Designing a minibinder against a Sphingobacterium DUF3826 domain-containing protein

The binder covers a mostly helical surface on its target, a DUF3826 domain-containing protein from Sphingobacterium. Aromatic and aliphatic side chains lie there among polar and charged ones, facing a helical minibinder of 68 residues. All structures and outcomes here are computed predictions, and none comes from an experiment.

Target sequence: MFNNNQKGINYFMPMKRFALLMFLFLSVSMTFSQTEDAYWKTITDRSEKIVAKLALQDQAKQEKAVHIIRDQYYLLNACYSLRDLKIKENTDKSLKEQITQETLQETTNLNQAFVKRLKEVLTDPEVEAVKNGMTYNVYPNTVKAYQDMIPRLTKDEVHMIDSLLYEARDFAMQAESSEKKHAWFGKYKGKINNYLASHGYNLKEEGDKWAARLKK

Starting binder, the first working design: SLLDWLSENEDNLDGYSDVYVYVSMQFDGDDSDESQLEDIAELIRDEPEIFGLDDEEAEKIVEAIEEQ

The two are predicted to dock like this:
């Protein structure tokens, strides 16, 4: 009478319930793995698009540049993930400010090391192109846009605009998201607009004249 | 807002940068002036190459403007 205990064997956990629990566990585990793989693919593809625009002829140089940029995206994301773990719902305002400043210092250090690693492999113009590629080309496009909007800008005024947007790009390179990158440029455009207003430009009027020129 | 929509298209970075810059410089703050948005949509439809856009990209942005 060895295996005829159908009561004890059959009632501990119905096969449907056990299969459901195992399916749920496997589904959660697979989802975490697929999310990390998808992120790694996303930052790899992004880095490849940036490097492709450099038109490098040496494939080893191309692969090194891709890996440097990809690893920077990964390190920046890890830094911001650690910040989020430190900031909890009940964290007071003073401690949140301290953690935010420490995170900014850490991402600044990462960015400085990143640029140093790029310069070991790439020329200075190629490094500039990488920085532009990581920040949606907003710096050179905005410098051009101000000159298109106000053709009479002096050389000193163009230099100030260029310097401010160059600085904005450095912060945008280390920012956590597309939205945050654009927010850094928005902040510096505010500084530029105040500077130009203090120099007697009417930015609304110049913008309207610019739009009118484009319609032709 | 149109600026939010444009900035959320992270993976289409090159196609939308020039439009983002133009729109951000034409608006003062978080503005959605209907007349100005209509003018921008018309410009994008008529001259997408000014912004480095192909016809498909231009149509997507015009649709996004119409939804604002």
């Amino acid at each position: 009478m060895f295996n005829n205990n159908q009561k004890g064997i059959n009632y501990f956990m119905p096969m449907k319930r056990f299969a459901l629990l195992m399916f749920l566990f496997l589904s959660v585990s697979m989802t975490f793995s697929q999310t990390e793989d998808a992120y790694w693919k996303t930052i790899t593809d992004r880095s490849e698009k940036i490097v492709a625009k450099l038109a490098l002829q040496d494939q080893a140089k191309q692969e090194k540049a891709v890996h440097i940029i990809r690893d920077q995206y990964y390190l920046l994301n890890a830094c911001y993930s650690l910040r989020d773990l430190k900031i909890k719902e009940n964290t007071d305002k003073s401690l949140k400010e301290q953690i935010t400043q420490e995170t900014l210092q850490e991402t600044t250090n990462l960015n400085q090391a990143f640029v140093k690693r790029l310069k070991e492999v790439l020329t200075d113009p190629e490094v500039e192109a990488v920085k532009n590629g990581m920040t949606y080309n907003v710096y050179p496009n905005t410098v051009k846009a101000y000159q298109d909007m106000i053709p009479r800008l002096t050389k000193d005024e163009v230099h100030m605009i260029d310097s401010l947007l160059y600085e904005a790009r450095d912060f945008a390179m280390q920012a956590e998201s597309s939205e945050k990158k654009h927010a850094w440029f928005g902040k510096y455009k505010g500084k530029i607009n105040n500077y130009l207003a203090s120099h007697g430009y009417n930015l609304k009027e110049e913008g309207d004249k610019w739009a009118a020129r484009l319609k032709k | 807002s149109l600026l939010d929509w444009l900035s959320e298209n992270e993976d289409n970075l090159d196609g939308y940068s020039d439009v983002y810059v133009y729109v951000s410089m034409q608006f003062d703050g978080d503005d959605s002036d209907e007349s100005q948005l209509e003018d921008i949509a018309e410009l994008i439809r008529d001259e997408p190459e000014i912004f480095g856009l192909d016809d498909e990209e231009a149509e997507k942005i015009v649709e996004a403007i119409e939804e604002q």

1. What does I50→R do to a binder loop residue that only grazes target L214? Result: Predicted affinity is essentially unchanged, and the swap is not kept. The arginine rests against target L214 and hydrogen-bonds to its backbone, with no evident net benefit.

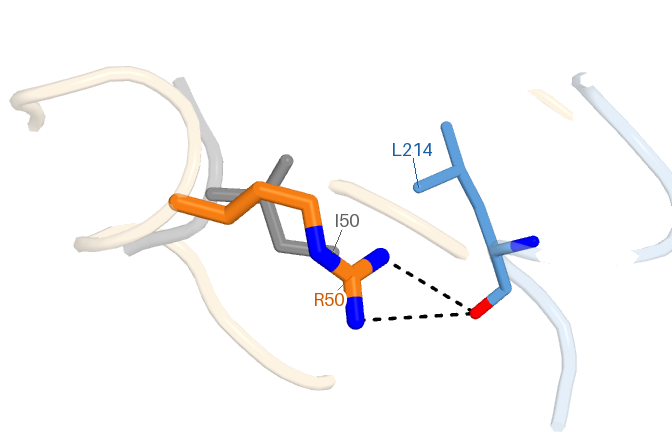
I50→R beside target L214, with the old side chain gray, the new one orange and target residues blue. The close-ups each come from a single predicted structure, whose polar contacts are dashed; the text counts only contacts that most of the models share.

2. Binder D11 forms a salt bridge with target R46, while binder D14 has no lasting contact. How do D11→M and D14→E fare? Result: The mutant is inferior by the score. M11 lies against target Y136, and E14 finds no steady partner. Losing the charge pair may contribute, though neither swap is tested alone.

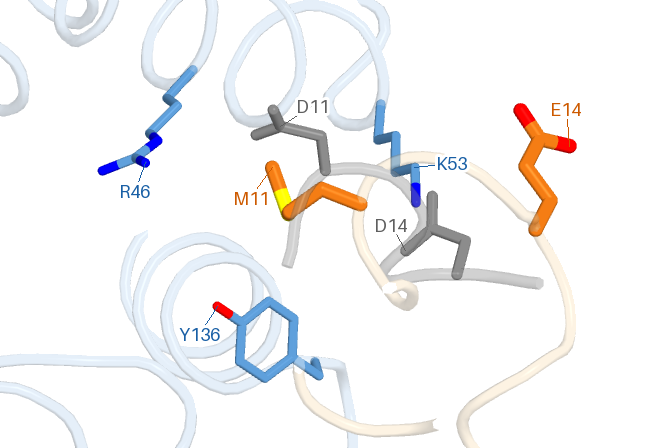
D11→M and D14→E with target R46, K53 and Y136.

3. V21, in the binder's second helix, sits against target N141 and T142. What follows from V21→E? Result: Predicted affinity decreases sharply, and the binder cannot be placed reliably. Burying a charge where a small hydrophobic side chain fits is probably costly.

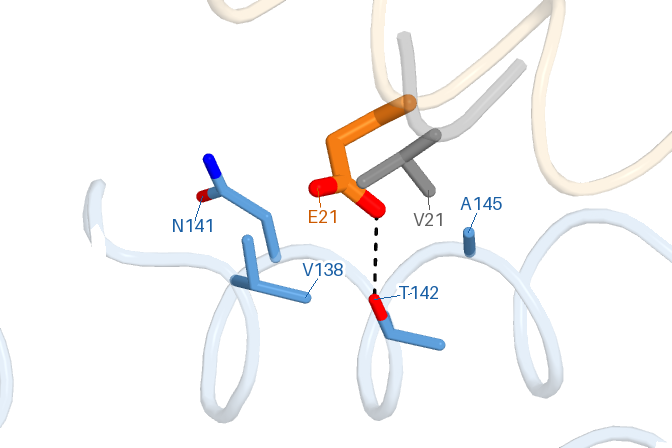
V21→E among target V138, N141, T142 and A145.

4. What about Y20→E and L43→M, where the tyrosine meets target H182 and the third-helix leucine meets target L214? Result: This mutant is far inferior by the score, with no dependable binding arrangement. Trading a ring for a charge may remove useful packing, but the methionine could also matter.

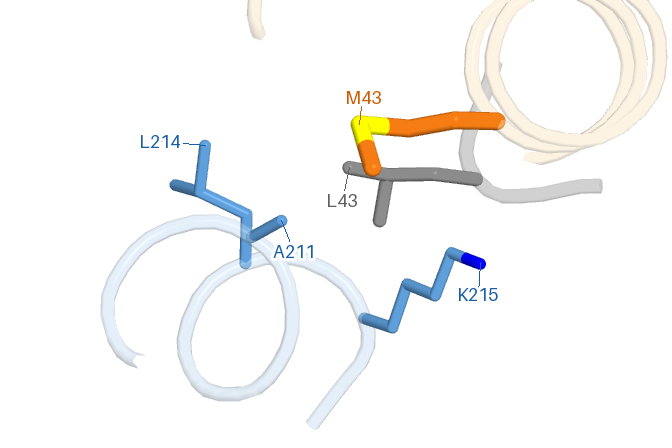
L43→M near target A211, L214 and K215.

5. Binder D11 pairs with target R46, and binder Y22 leans on target W210 and L214. What happens with D11→E and Y22→L? Result: Predicted affinity decreases greatly, and the modelled complex is uncertain. Since glutamate preserves the charge, the missing aromatic ring is the likelier cause.

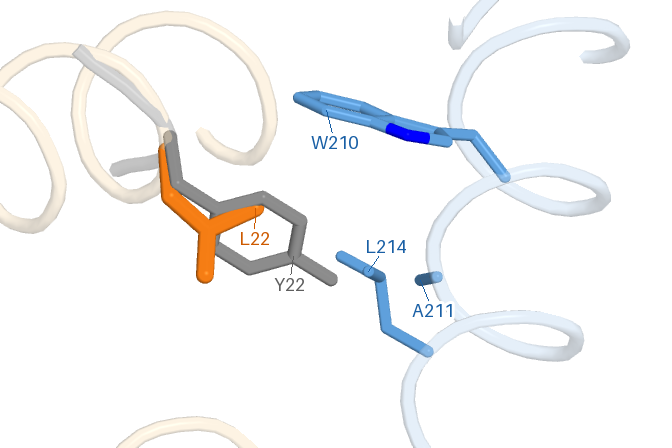
Y22→L with target W210, A211 and L214.

6. How does the binder respond to E10→R and D18→N, when E10 touches target Y136 and D18 hydrogen-bonds to target N141? Result: It is far inferior by the score and has no trustworthy placement. Arginine might be repelled by nearby target R46, although the two swaps cannot be separated.

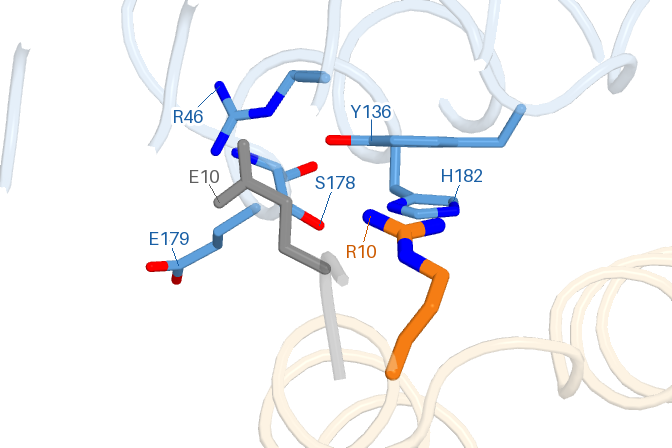
E10→R laid onto the earlier design's pose, with target R46, Y136, S178, E179 and H182.

7. Y20→F removes the hydroxyl from the ring facing target H182. What is the effect? Result: Predicted affinity decreases. The ring still meets H182, and binder S17 gains packing against target Y136, so the contacts do not explain the decline.

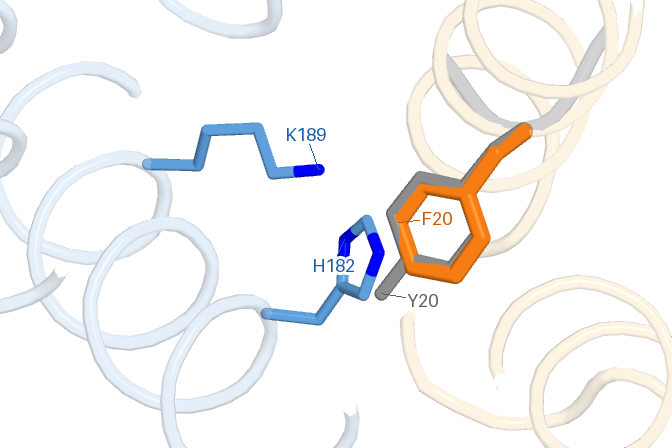
Y20→F beside target H182 and K189.

8. Binder D14 lacks a steady partner, whereas Y22 rests on target W210 and L214. What do D14→Q and Y22→M bring? Result: A large decrease in predicted affinity follows, with no reliable docking. Both mutants lacking Y22 fare badly, suggesting that this patch prefers a broad ring, though each carries a second swap.

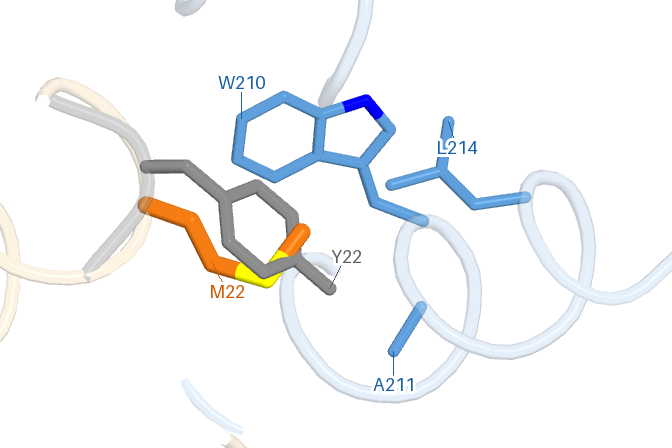
Y22→M with target W210, A211 and L214.

9. What if E47→R reverses the charge of a binder loop residue with no lasting target contact? Result: Predicted affinity increases, and this mutant becomes the working design. R47 hydrogen-bonds to the backbone of target L214, and binder L43 gains contact with target K215, while binder D11 loses its bridge to target R46. Arginine probably helps by reaching an exposed carbonyl at the helix end, to which glutamate cannot donate a hydrogen bond.

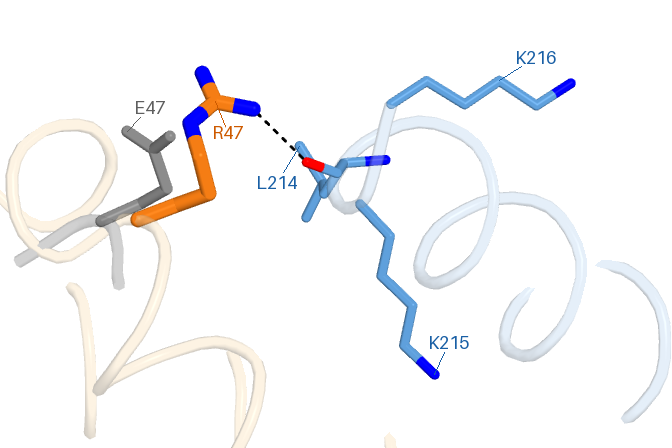
E47→R near target L214, K215 and K216.

10. Binder S17 hydrogen-bonds to target N141 and the backbone of target Y136, and binder I50 now sits against target L214. How do S17→E and I50→T compare? Result: The pair is inferior by the score. E17 gives up both bonds, instead touching target Y136 and N137 and bonding to the latter. T50 scarcely reaches L214, and binder R47 loses its backbone bond. These losses seem to outweigh new polar contacts from the binder's first helix.

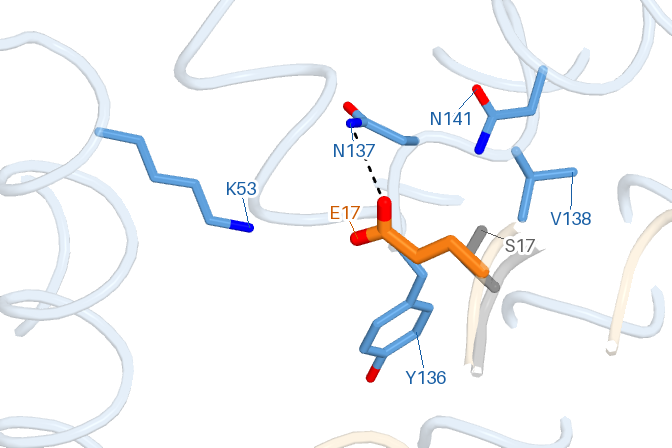
S17→E with target K53, Y136, N137, V138 and N141.

11. Binder M25 nestles among target A145, Y146, M149 and W210. What comes of M25→F? Result: Predicted affinity decreases. The ring keeps those neighbors and adds target T142 and K189, but binder V21 loses its contact with T142. Flexible methionine may fit this pocket with less disturbance than a rigid ring.

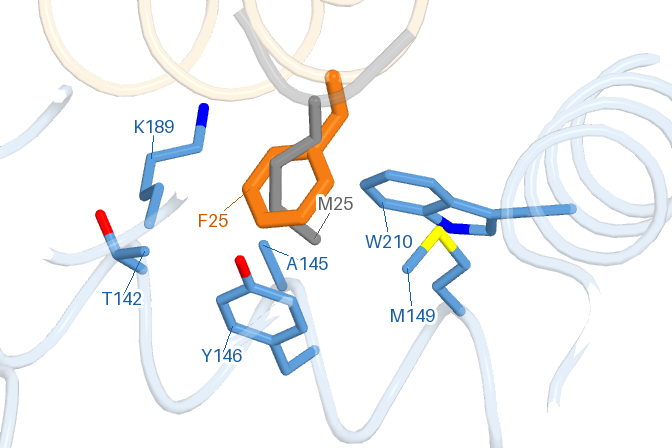
M25→F among target T142, A145, Y146, M149, K189 and W210.

12. In the binder's loops, D28 brushes target N193 and I50 leans on target L214. What do D28→F and I50→E do? Result: By the score, the mutant is far inferior. F28 reaches target L203 and K204, while E50 hardly meets L214. An acid may be unwelcome beside the carbonyls at the target's chain end, but the phenylalanine could share the blame.

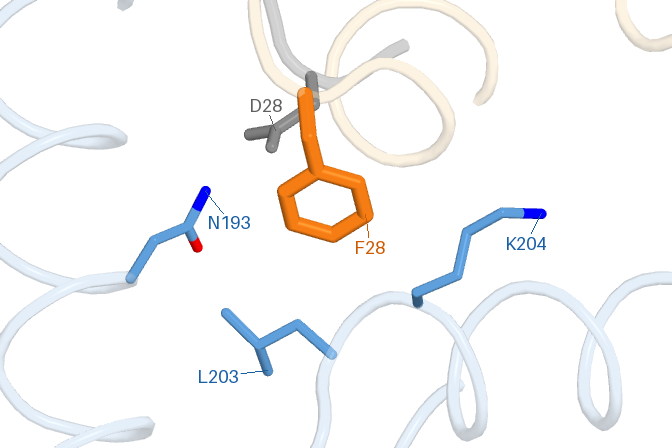
D28→F with target N193, L203 and K204.

13. S17→T adds a methyl group to the serine bonded to target N141 and the backbone of target Y136. How does it fare? Result: Predicted affinity holds about level, and the working design keeps serine. Threonine retains the backbone bond and lies against target V138 and N141, perhaps offsetting the lost bond to N141.

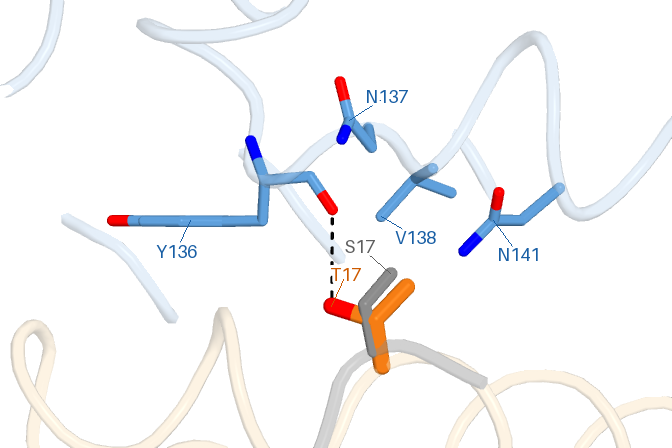
S17→T beside target Y136, N137, V138 and N141.

14. What happens with D18→K and I50→R, given that D18 hydrogen-bonds to target N141 and I50 touches target L214? Result: The mutant is superior by the score, and both swaps join R47 in the working design. K18 lies along N141, while R50 keeps the L214 contact and bonds to the backbones of target L214 and K216. Binder D14 exchanges a salt bridge with target K53 for hydrogen bonds to target N137 and N141. Since I50→R alone is neutral in the starting binder, the gain may depend on K18 or on having R47 present.

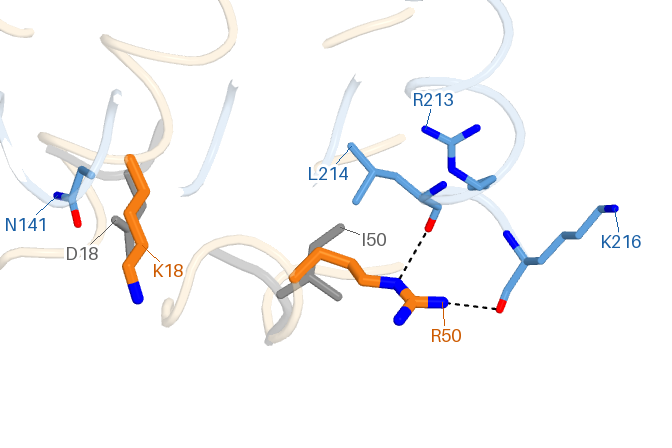
I50→R and D18→K with target N141, R213, L214 and K216.

15. Binder K18 rests on target N141, and binder M25 contacts target A145, Y146, M149 and W210. Where do K18→Q and M25→F lead? Result: Predicted affinity decreases steeply. Q18 only skims N141, and F25 again adds target T142 and K189. Binder V21 and Q26 lose their packing against target T142 and G207, respectively. The ring may again crowd the interface, with the loss of lysine possibly adding to the cost.

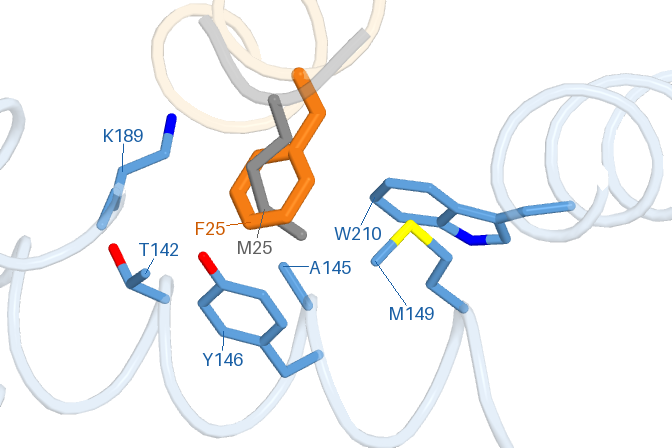
M25→F with target T142, A145, Y146, M149, K189 and W210.

16. Binder E10 touches target Y136 and hydrogen-bonds to it and to target S178, while binder loop residue L13 has no steady contact. What follows from E10→A and L13→S? Result: Predicted affinity increases, and both swaps are kept. A10 still touches Y136, and S13 has no lasting partner. Binder S7 gains packing against target H182, and binder D11 and S24 form backbone hydrogen bonds with target K49 and K189, the latter replacing an earlier bond. Smaller side chains may let the first helix settle better, though neither swap can be credited alone.

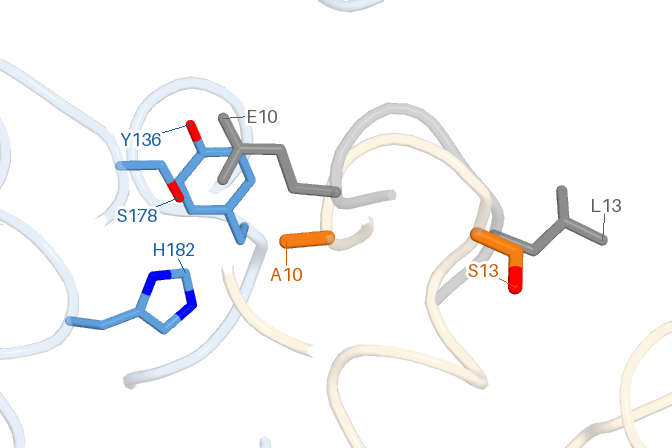
E10→A and L13→S with target Y136, S178 and H182.

The best design overall is mutant 16, which carries E10→A, L13→S, D18→K, E47→R and I50→R. It is far superior to the start by the score, and its interface is predicted with confidence.

Final sequence: SLLDWLSENADNSDGYSKVYVYVSMQFDGDDSDESQLEDIAELIRDRPERFGLDDEEAEKIVEAIEEQ

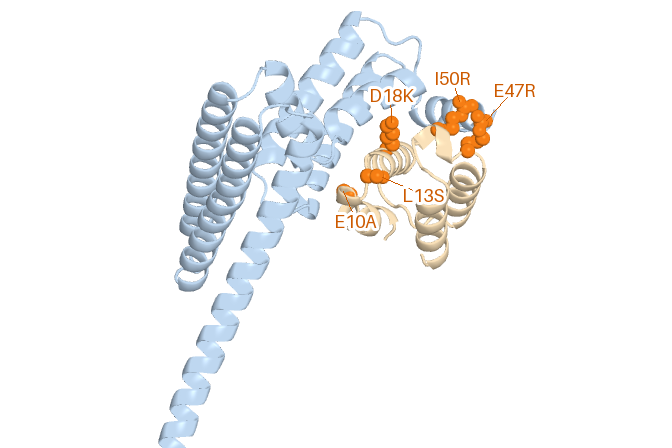
The final complex, with the target pale blue, the binder pale orange and side chains that differ from the start as orange spheres.

What does this target want from a binder? The predictions favor a second helix with a closely fitted hydrophobic face: compact V21 against target N141 and T142, flexible M25 in the pocket by target Y146, Y20 on target H182, and Y22 on target W210 and L214. Beside this face, they favor a small hydroxyl side chain at binder position 17 that bonds to the backbone of target Y136.

At the edges, they favor binder L43 against target L214 and K215, with arginines at binder positions 47 and 50 reaching the backbone at the target's end. Binder A10, S13 and K18 are favored too, although each is supported only as part of a pair.

The binder swaps to avoid on these predictions are glutamate at 21 and phenylalanine at 20 or 25. With less certainty, because the evidence comes from paired swaps, they also argue against losing the ring at 22, placing arginine at 10, or putting glutamate at 17, 20 or 50.